The binding site on this target asks a binder to solve two chemical problems at once. Its helices present a greasy surface built from Leu7, Ala11, Met14, Leu24, Leu37 and Ala41, while charged and polar side chains, among them Arg2, Asp5, Glu12, Glu19 and Arg38, lie in and around it. How far should a binder match the grease, and how far should it answer the charge? The target is a DUF6455 domain-containing protein from Alphaproteobacteria, and the binder is an antibody Fv. All structures and outcomes here are computed predictions; none has been measured in the laboratory.

Target sequence: MRWIDRLNERAELMGRMMETIGALNAAPHGMLAASELRLAAHRCLNCRQAEECLSWLDTHAGGADAAPDLCPNAALFADWKTRL
Starting binder, heavy chain then light chain: VH: QVQLVQSGAEVKKPGASVKVSCKASGYTFLLSYIHWVRQAPGQGLEWMGTIDVYDGETNYAQKFQGRVSMTRDTSTSTVYMELSSLRYEDTAVYYCARSNLLVELLLGENAPHLLDYWGQGTLVTVSS VL: QSVLTQPASVSGSPGQSITISCTGTSSYIGENNPVSWYQQHPGKAPKLMIYEVSKRPSGVSSRFSGSKSGNTASLTISGLQAEDEADYYCFSANSNGQLVFGGGTKLTVL

Modelled complex:
């Protein structure tokens, strides 16, 4: 898989996860936000459970309160949601 | 499947304004940039500006500063480009194109954005 | 007139290799300025062919390659085919976030 295809795949999984758990609009804004978004994107890029992530997302299309334990960003996304 | 669908062709008089829409689907709209690129008949591509869909911040080409406005409506996954004080030389096909916000965060500061998906184009004709 | 200079046209015969150049100042095509290339067939939207100087996205033939030396980026098409006949644009950014396309090059396959 070419580098750009992997970047696009993982960015889309992360976007879907944020949307599914209600964290999409809770992501922080500004310079600090860019740093946290970059960290989250790097964690997702290096995640070895992309197939499990996709399967979980497909079975939770109606939403969920939190990311599954398999998600390396679960704690970060939960923290973002507390800032609403 | 990522798709960008633009509004239909427009005919305008000099001095008027035009507002072109670009509706996105098949991806997480909020985590993207939308770029506007125009092409006059028989001419090359010209970047007009970029909107960060997440926070609404814009970056306009110097040539269009003061005449162009880009906005987004997150409830309809749509971006708008408005060009005012139209002249005959503004006759062109106007394209929207996206880049992925998370990808761009990983690629670094000086990279030009990767315009990986494009709308079908909108012809704007300025004539009397 | 673009700050990225491309030849107005190039031509080649089927099976040949051709190279399209893109030259600018160091603020656009310097050591740390990645360059992209777009292909456009008549009446169609452009397609990304090369990014970060020399990388290909999925679905782009390995006949397309890119390089950069000094302030000149180059797109090379090997094994030229009739469908390669199109307009080609280089694309870069300066440090102030201004994005720019080159003037474009019409490739004719004879």
């Amino acid at each position: 898989m070419r580098w750009i295809d992997r970047l696009n795949e993982r960015a889309e999984l992360m976007g879907r996860m944020m949307e599914t758990i209600g964290a999409l609009n809770a992501a922080p804004h500004g310079m600090l936000a860019a740093s946290e978004l970059r960290l989250a994107a790097h964690r997702c890029l290096n995640c070895r459970q992309a197939e499990e992530c996709l399967s979980w997302l497909d079975t939770h299309a109606g939403g969920a309160d939190a990311a599954p334990d398999l998600c390396p960003n679960a704690a970060l996304f939960a923290d973002w949601k507390t800032r609403l | 499947q990522v798709q960008l669908v633009q509004s239909g062709a427009e005919v305008k008089k000099p001095g008027a304004s035009v507002k072109v829409s670009c509706k996105a689907s098949g991806y997480t709209f909020l985590l993207s940039y939308i770029h506007w690129v125009r092409q006059a008949p028989g001419q090359g591509l010209e970047w007009m500006g970029t909107i960060d869909v997440y926070d609404g911040e814009t970056n306009y080409a110097q040539k269009f500063q003061g005449r162009v406005s880009m906005t987004r409506d997150t409830s309809t996954s749509t971006v708008y480009m408005e060009l005012s004080s139209l002249r005959y030389e503004d006759t062109a096909v106007y394209y929207c194109a996206r880049s992925n916000l998370l990808v761009e965060l990983l690629l670094g500061e000086n990279a030009p954005h990767l315009l990986d998906y494009w709308g079908q184009g909108t012809l704007v004709t300025v004539s009397s | 007139q673009s700050v990225l200079t491309q030849p107005a046209s190039v031509s080649g015969s089927p099976g040949q290799s051709i190279t399209i150049s893109c030259t600018g100042t160091s603020s656009y095509i310097g050591e740390n300025n990645p360059v992209s290339w777009y292909q456009q067939h008549p009446g169609k939207a452009p397609k990304l062919m090369i990014y970060e100087v020399s990388k290909r996205p999925s679905g782009v033939s390995s006949r397309f390659s890119g390089s950069k030396s000094g302030n000149t980026a180059s797109l090379t098409i090997s094994g030229l085919q009739a469908e390669d006949e199109a307009d080609y644009y280089c694309f870069s950014a300066n440090s102030n976030g201004q994005l720019v396309f080159g003037g474009g090059t019409k490739l004719t396959v004879l």

Numbering runs sequentially along each chain. In the starting model, heavy-chain Leu31 (CDR-H1) packs against target Met18 and Leu24. In CDR-H3, Leu102 covers Ala11 and Met14, and Leu106 meets Leu7, Ala41 and His42. The light chain works near the target's first residues, where its Ser58 hydrogen-bonds to Asp5. This design is the first baseline, and each round changes the current one.

Here's my read on heavy-chain L101H with L107F: probably a loss in affinity. Both residues sit in CDR-H3. His101 keeps only the slight touch on target Leu37 that Leu101 had, while Phe107 packs against Trp3 and Leu7, more than Leu107 managed. Light-chain Pro57 loses its backbone hydrogen bond to Arg2, which may contribute, but the contacts don't fully explain the result. The baseline stays.

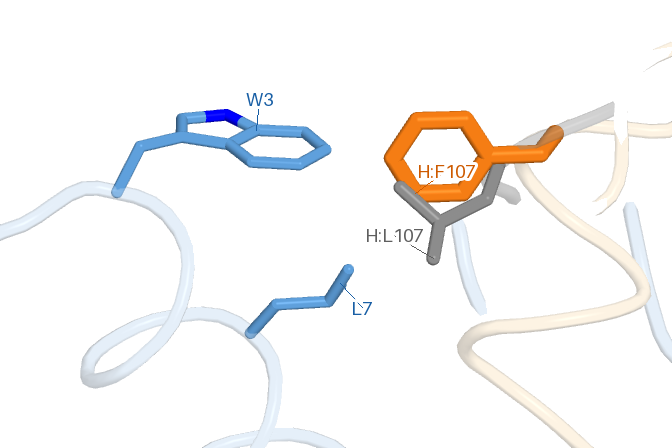
Heavy-chain L107F, with the old side chain in gray, the new one in orange, and target residues Trp3 and Leu7 in blue. These views use one predicted model apiece and draw its polar contacts as dashes; the description keeps to bonds found in a majority of the models.

With heavy-chain L107S, binding is predicted to weaken. Leu107 grazes target Leu7; Ser107 has no lasting contact with the target. Heavy-chain Arg98 gains a salt bridge with Glu12, but the Tyr54 hydrogen bond to the backbone of Leu24 and the light-chain Pro57 bond to Arg2 both disappear. A likely reason is that serine is too small and polar to replace leucine beside a greasy neighbor. The baseline is unchanged.

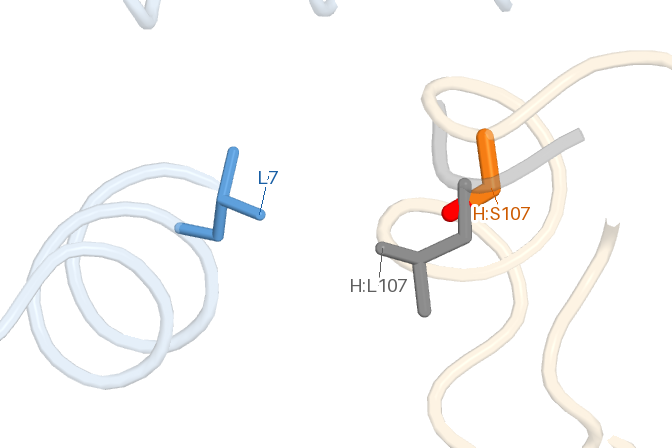
Heavy-chain L107S beside target residue Leu7.

If heavy-chain L102M and D116H are introduced together, the predicted verdict for binding will be severe impairment. Leu102 packs against target Ala11 and Met14, and Asp116, also in CDR-H3, lightly touches Asn8. The model cannot place either new side chain reliably. Methionine is itself nonpolar, so lost greasiness is not an obvious cause, and the pair leaves the blame unassigned. The baseline stands.

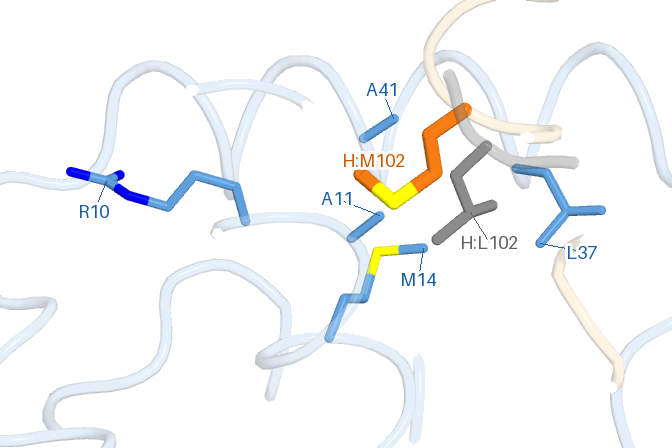
Heavy-chain L102M, with target residues Arg10, Ala11, Met14, Leu37 and Ala41.

Once the heavy-chain L31N and L102G variant is adopted, the binder is predicted to bind the target far more loosely. Leu31 packs on Met18 and Leu24, and Leu102 on Ala11 and Met14. Neither replacement yields a dependable position. Asparagine is polar and glycine has no side chain, so both probably give up nonpolar cover, though their shares cannot be separated. The baseline remains.

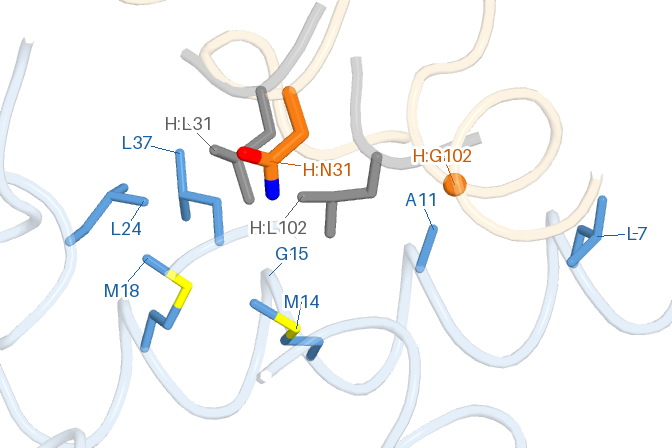
Heavy-chain L31N and L102G laid onto the earlier design's pose, with target residues Leu7, Ala11, Met14, Gly15, Met18, Leu24 and Leu37.

With heavy-chain L31A, the binder may well bind the target far less avidly. This change stands alone, so the predicted loss belongs to position 31. Leucine fills space against target Met18 and Leu24; alanine, though nonpolar, is probably too small to do so, and its placement is uncertain. The baseline holds.

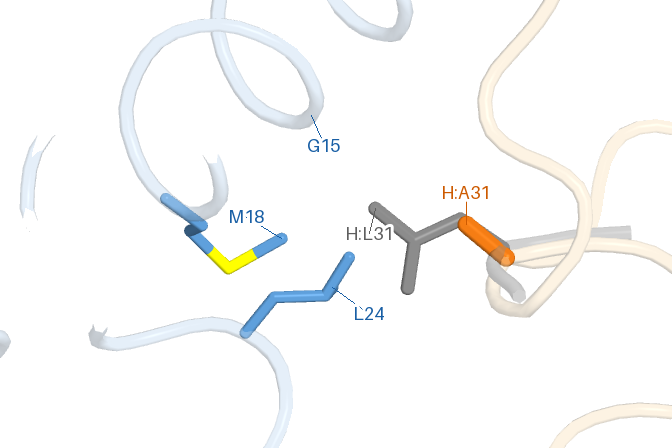
Heavy-chain L31A near target residues Gly15, Met18 and Leu24.

Here's my read on heavy-chain Y27K with light-chain R56T: probably a large loss in affinity. Tyr27, in CDR-H1, lightly touches target Glu12. Arg56, in CDR-L2, makes a backbone hydrogen bond to target Arg2 while its own positive charge sits close by. Lysine near Glu12 and the removal of a like charge both look reasonable on paper, so the contacts don't explain this outcome. The baseline is kept.

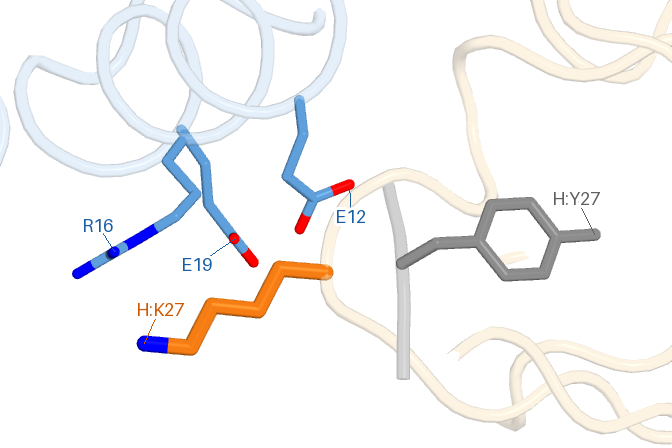
Heavy-chain Y27K, with target residues Glu12, Arg16 and Glu19.

With heavy-chain L102R, binding is predicted to weaken severely. Here position 102 changes by itself. Leucine packs on target Ala11 and Met14, whereas the model finds no trustworthy arrangement for arginine. The probable cause is a long, charged side chain replacing a nonpolar one against nonpolar neighbors. The baseline stays in place.

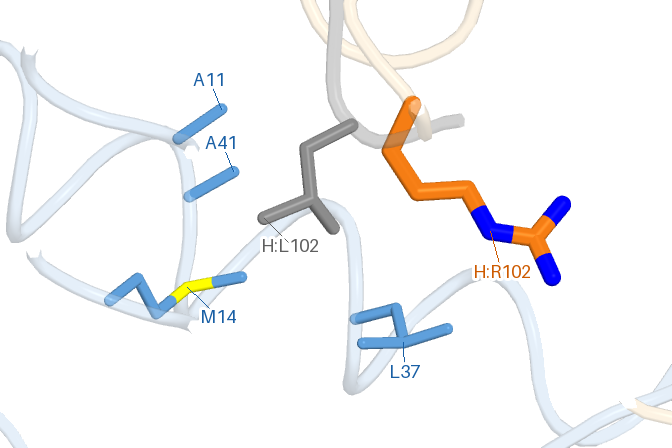
Heavy-chain L102R, with target residues Ala11, Met14, Leu37 and Ala41.

If heavy-chain V103I and light-chain S58E are introduced, the predicted verdict for binding will be no real change. Ile103, in CDR-H3, keeps valine's packing on target Leu7 and Asn8 and adds Ile4. Glu58, in CDR-L2, trades serine's hydrogen bond to Asp5 for packing beside a like charge. Light-chain Tyr51 and Lys55 also reach Trp3, and Val60 gains a backbone hydrogen bond to Arg2. Perhaps these gains offset the repulsion. The baseline is not replaced.

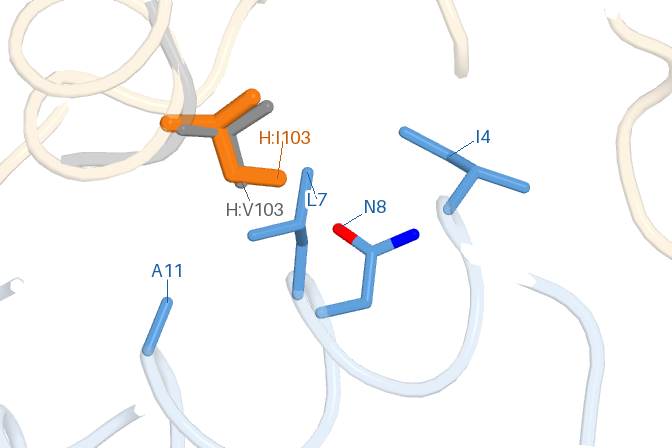
Heavy-chain V103I, with target residues Ile4, Leu7, Asn8 and Ala11.

Once the heavy-chain T28H and L106N variant is adopted, the binder is predicted to bind the target much more loosely. Thr28, in CDR-H1, packs on target Gly15 and Leu24; Leu106 packs on Leu7, Ala41 and His42. Neither new side chain settles convincingly. Polar asparagine is probably a poor stand-in for leucine there, but histidine may share the blame. The baseline carries on.

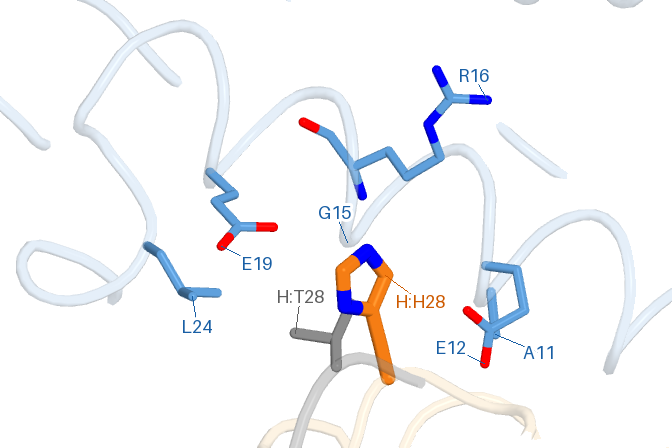
Heavy-chain T28H, with target residues Ala11, Glu12, Gly15, Arg16, Glu19 and Leu24.

With heavy-chain T28V and D116F, the binder may well bind the target more avidly. Val28 keeps the packing on target Gly15 but not on Leu24, while Phe116 packs on Ile4, where Asp116 only brushed Asn8. Glu12 now receives a salt bridge from Arg98 and a hydrogen bond from Asn100, though Tyr54 no longer packs on His29. Added nonpolar surface is a plausible reason, without credit to either change alone. This pair becomes the new baseline.

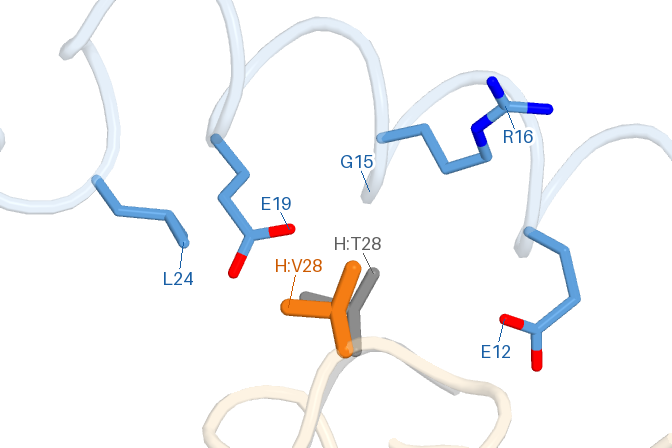
Heavy-chain T28V, with target residues Glu12, Gly15, Arg16, Glu19 and Leu24.

Here's my read on light-chain P57Y: probably a gain in affinity. In CDR-L2, Pro57 lightly touches target Ile4. Tyr57 packs on Ile4, hydrogen-bonds to Asn8 and makes a backbone hydrogen bond to Arg2. The Glu12 contacts of heavy-chain Arg98 and Asn100 vanish, as does Phe116's packing on Ile4. Tyrosine's aromatic ring and polar hydroxyl probably suit this mixed patch well enough to outweigh those losses. Tyr57 joins the baseline.

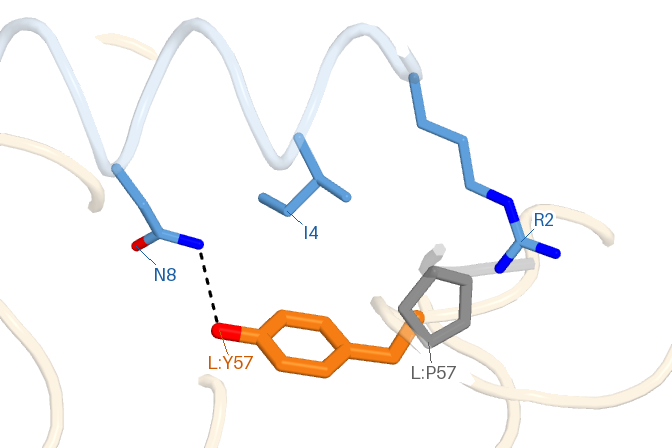
Light-chain P57Y, with target residues Arg2, Ile4 and Asn8.

With heavy-chain L31R and L107K, binding is predicted to weaken severely. In the current baseline Leu31 packs on target Leu24, and Leu107 on Leu7. Neither charged replacement takes up a position the model trusts. Placing positive charge against nonpolar leucines is the likely problem, though this round cannot divide the loss. The baseline is retained.

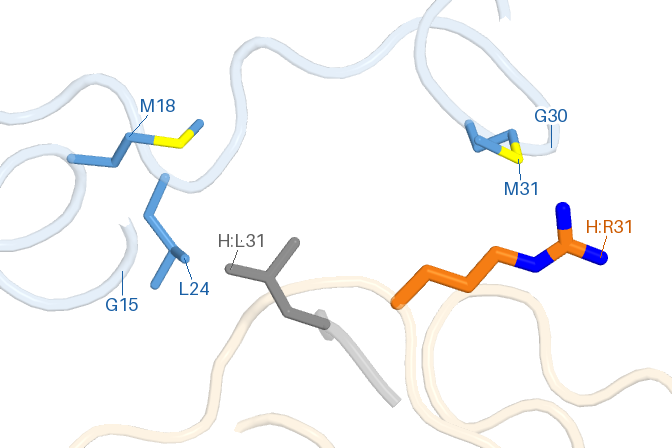
Heavy-chain L31R, with target residues Gly15, Met18, Leu24, Gly30 and Met31.

If heavy-chain Y54L and N100S are introduced, the predicted verdict for binding will be no real change. Tyr54, in CDR-H2, packs on target Ala27, Leu32 and Leu37; Leu54 keeps only Ala27. Ser100 touches Ala11 as slightly as Asn100 did, and Val28 loses its packing on Leu24. The contacts shrink without a matching predicted penalty, which they don't explain. The baseline stays put.

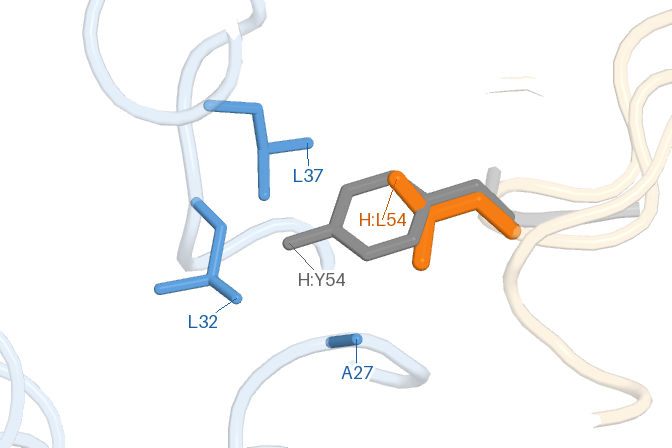
Heavy-chain Y54L from the Y54L and N100S pair, with target residues Ala27, Leu32 and Leu37.

Once the heavy-chain Y54L and light-chain R56L variant is adopted, the binder is predicted to bind the target more tightly. Leu54 again keeps Ala27 and gives up Leu32 and Leu37, and Val28 again loses Leu24. In CDR-L2, Arg56 sits near the like charge of target Arg2, while Leu56 packs against that residue. Relief of repulsion is a plausible reason, but R56L was not tried alone. Both changes enter the baseline.

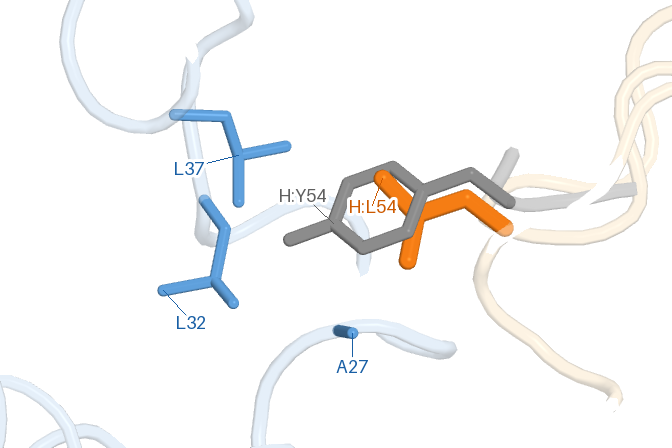
Heavy-chain Y54L from the Y54L and R56L pair, with target residues Ala27, Leu32 and Leu37.

With heavy-chain L107K, the binder may well bind the target far less avidly. Leu107 packs on target Leu7; Lys107 only skims Trp3. Leu114 gains packing on Ile4, but Val28 loses Glu19 and Leu30 loses Pro28. Tested singly, the change points to a charged side chain being unsuited to this nonpolar spot. The baseline stands.

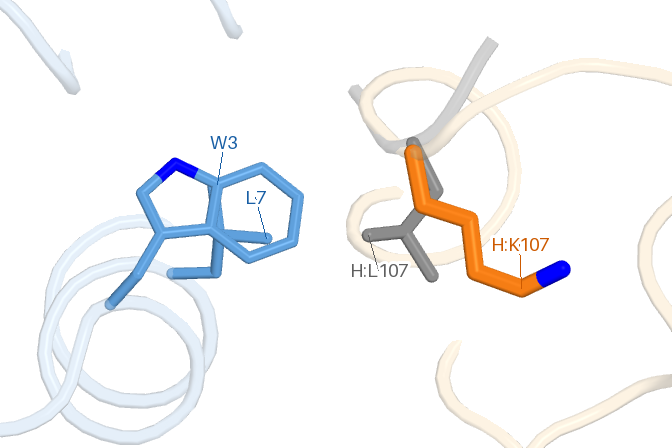
Heavy-chain L107K, with target residues Trp3 and Leu7.

The best design overall therefore carries heavy-chain T28V, Y54L and D116F with light-chain R56L and P57Y, and is predicted to bind far better than the starting antibody.

Final binder, heavy chain then light chain: VH: QVQLVQSGAEVKKPGASVKVSCKASGYVFLLSYIHWVRQAPGQGLEWMGTIDVLDGETNYAQKFQGRVSMTRDTSTSTVYMELSSLRYEDTAVYYCARSNLLVELLLGENAPHLLFYWGQGTLVTVSS VL: QSVLTQPASVSGSPGQSITISCTGTSSYIGENNPVSWYQQHPGKAPKLMIYEVSKLYSGVSSRFSGSKSGNTASLTISGLQAEDEADYYCFSANSNGQLVFGGGTKLTVL

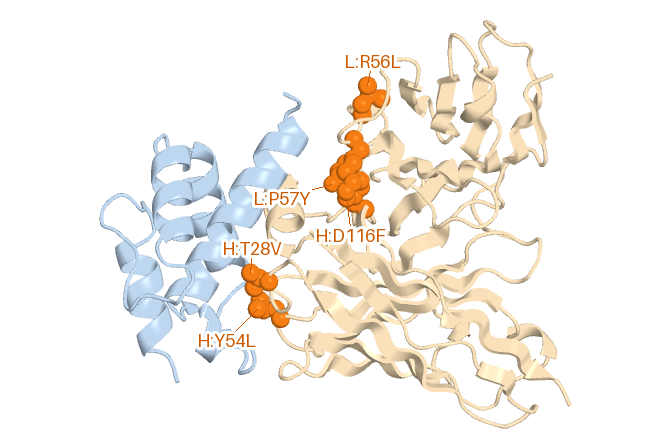
The whole final complex, with the target in pale blue, the binder in pale orange, and the side chains that differ from the start as orange spheres.

What does this target want from a binder? The predictions favor a heavy chain that meets the helices with nonpolar side chains. Leu31 and Leu102 matter most clearly: alanine at 31 and arginine at 102 are each costly alone, and every other replacement there falls within a losing pair. Position 107 also favors leucine, since serine and lysine both lose alone, lysine more heavily; phenylalanine lost only alongside L101H, so its own effect is unknown. Leu106 probably belongs with them, though its one test was paired. Valine at 28 and phenylalanine at 116 are favored as a pair, while position 54 appears to accept leucine in place of tyrosine.

The light chain needs a different touch. Tyrosine at 57 is the clearest gain, combining packing on Ile4 with hydrogen bonds to Asn8 and Arg2. Leucine at 56 looks favorable beside Arg2, with the caution that it arrived with Y54L. Ser58 can hydrogen-bond to Asp5, and the glutamate tried there brought no predicted gain. Above all, the predictions advise against putting charge, or side chains too small to fill the space, where the heavy-chain leucines meet the helices.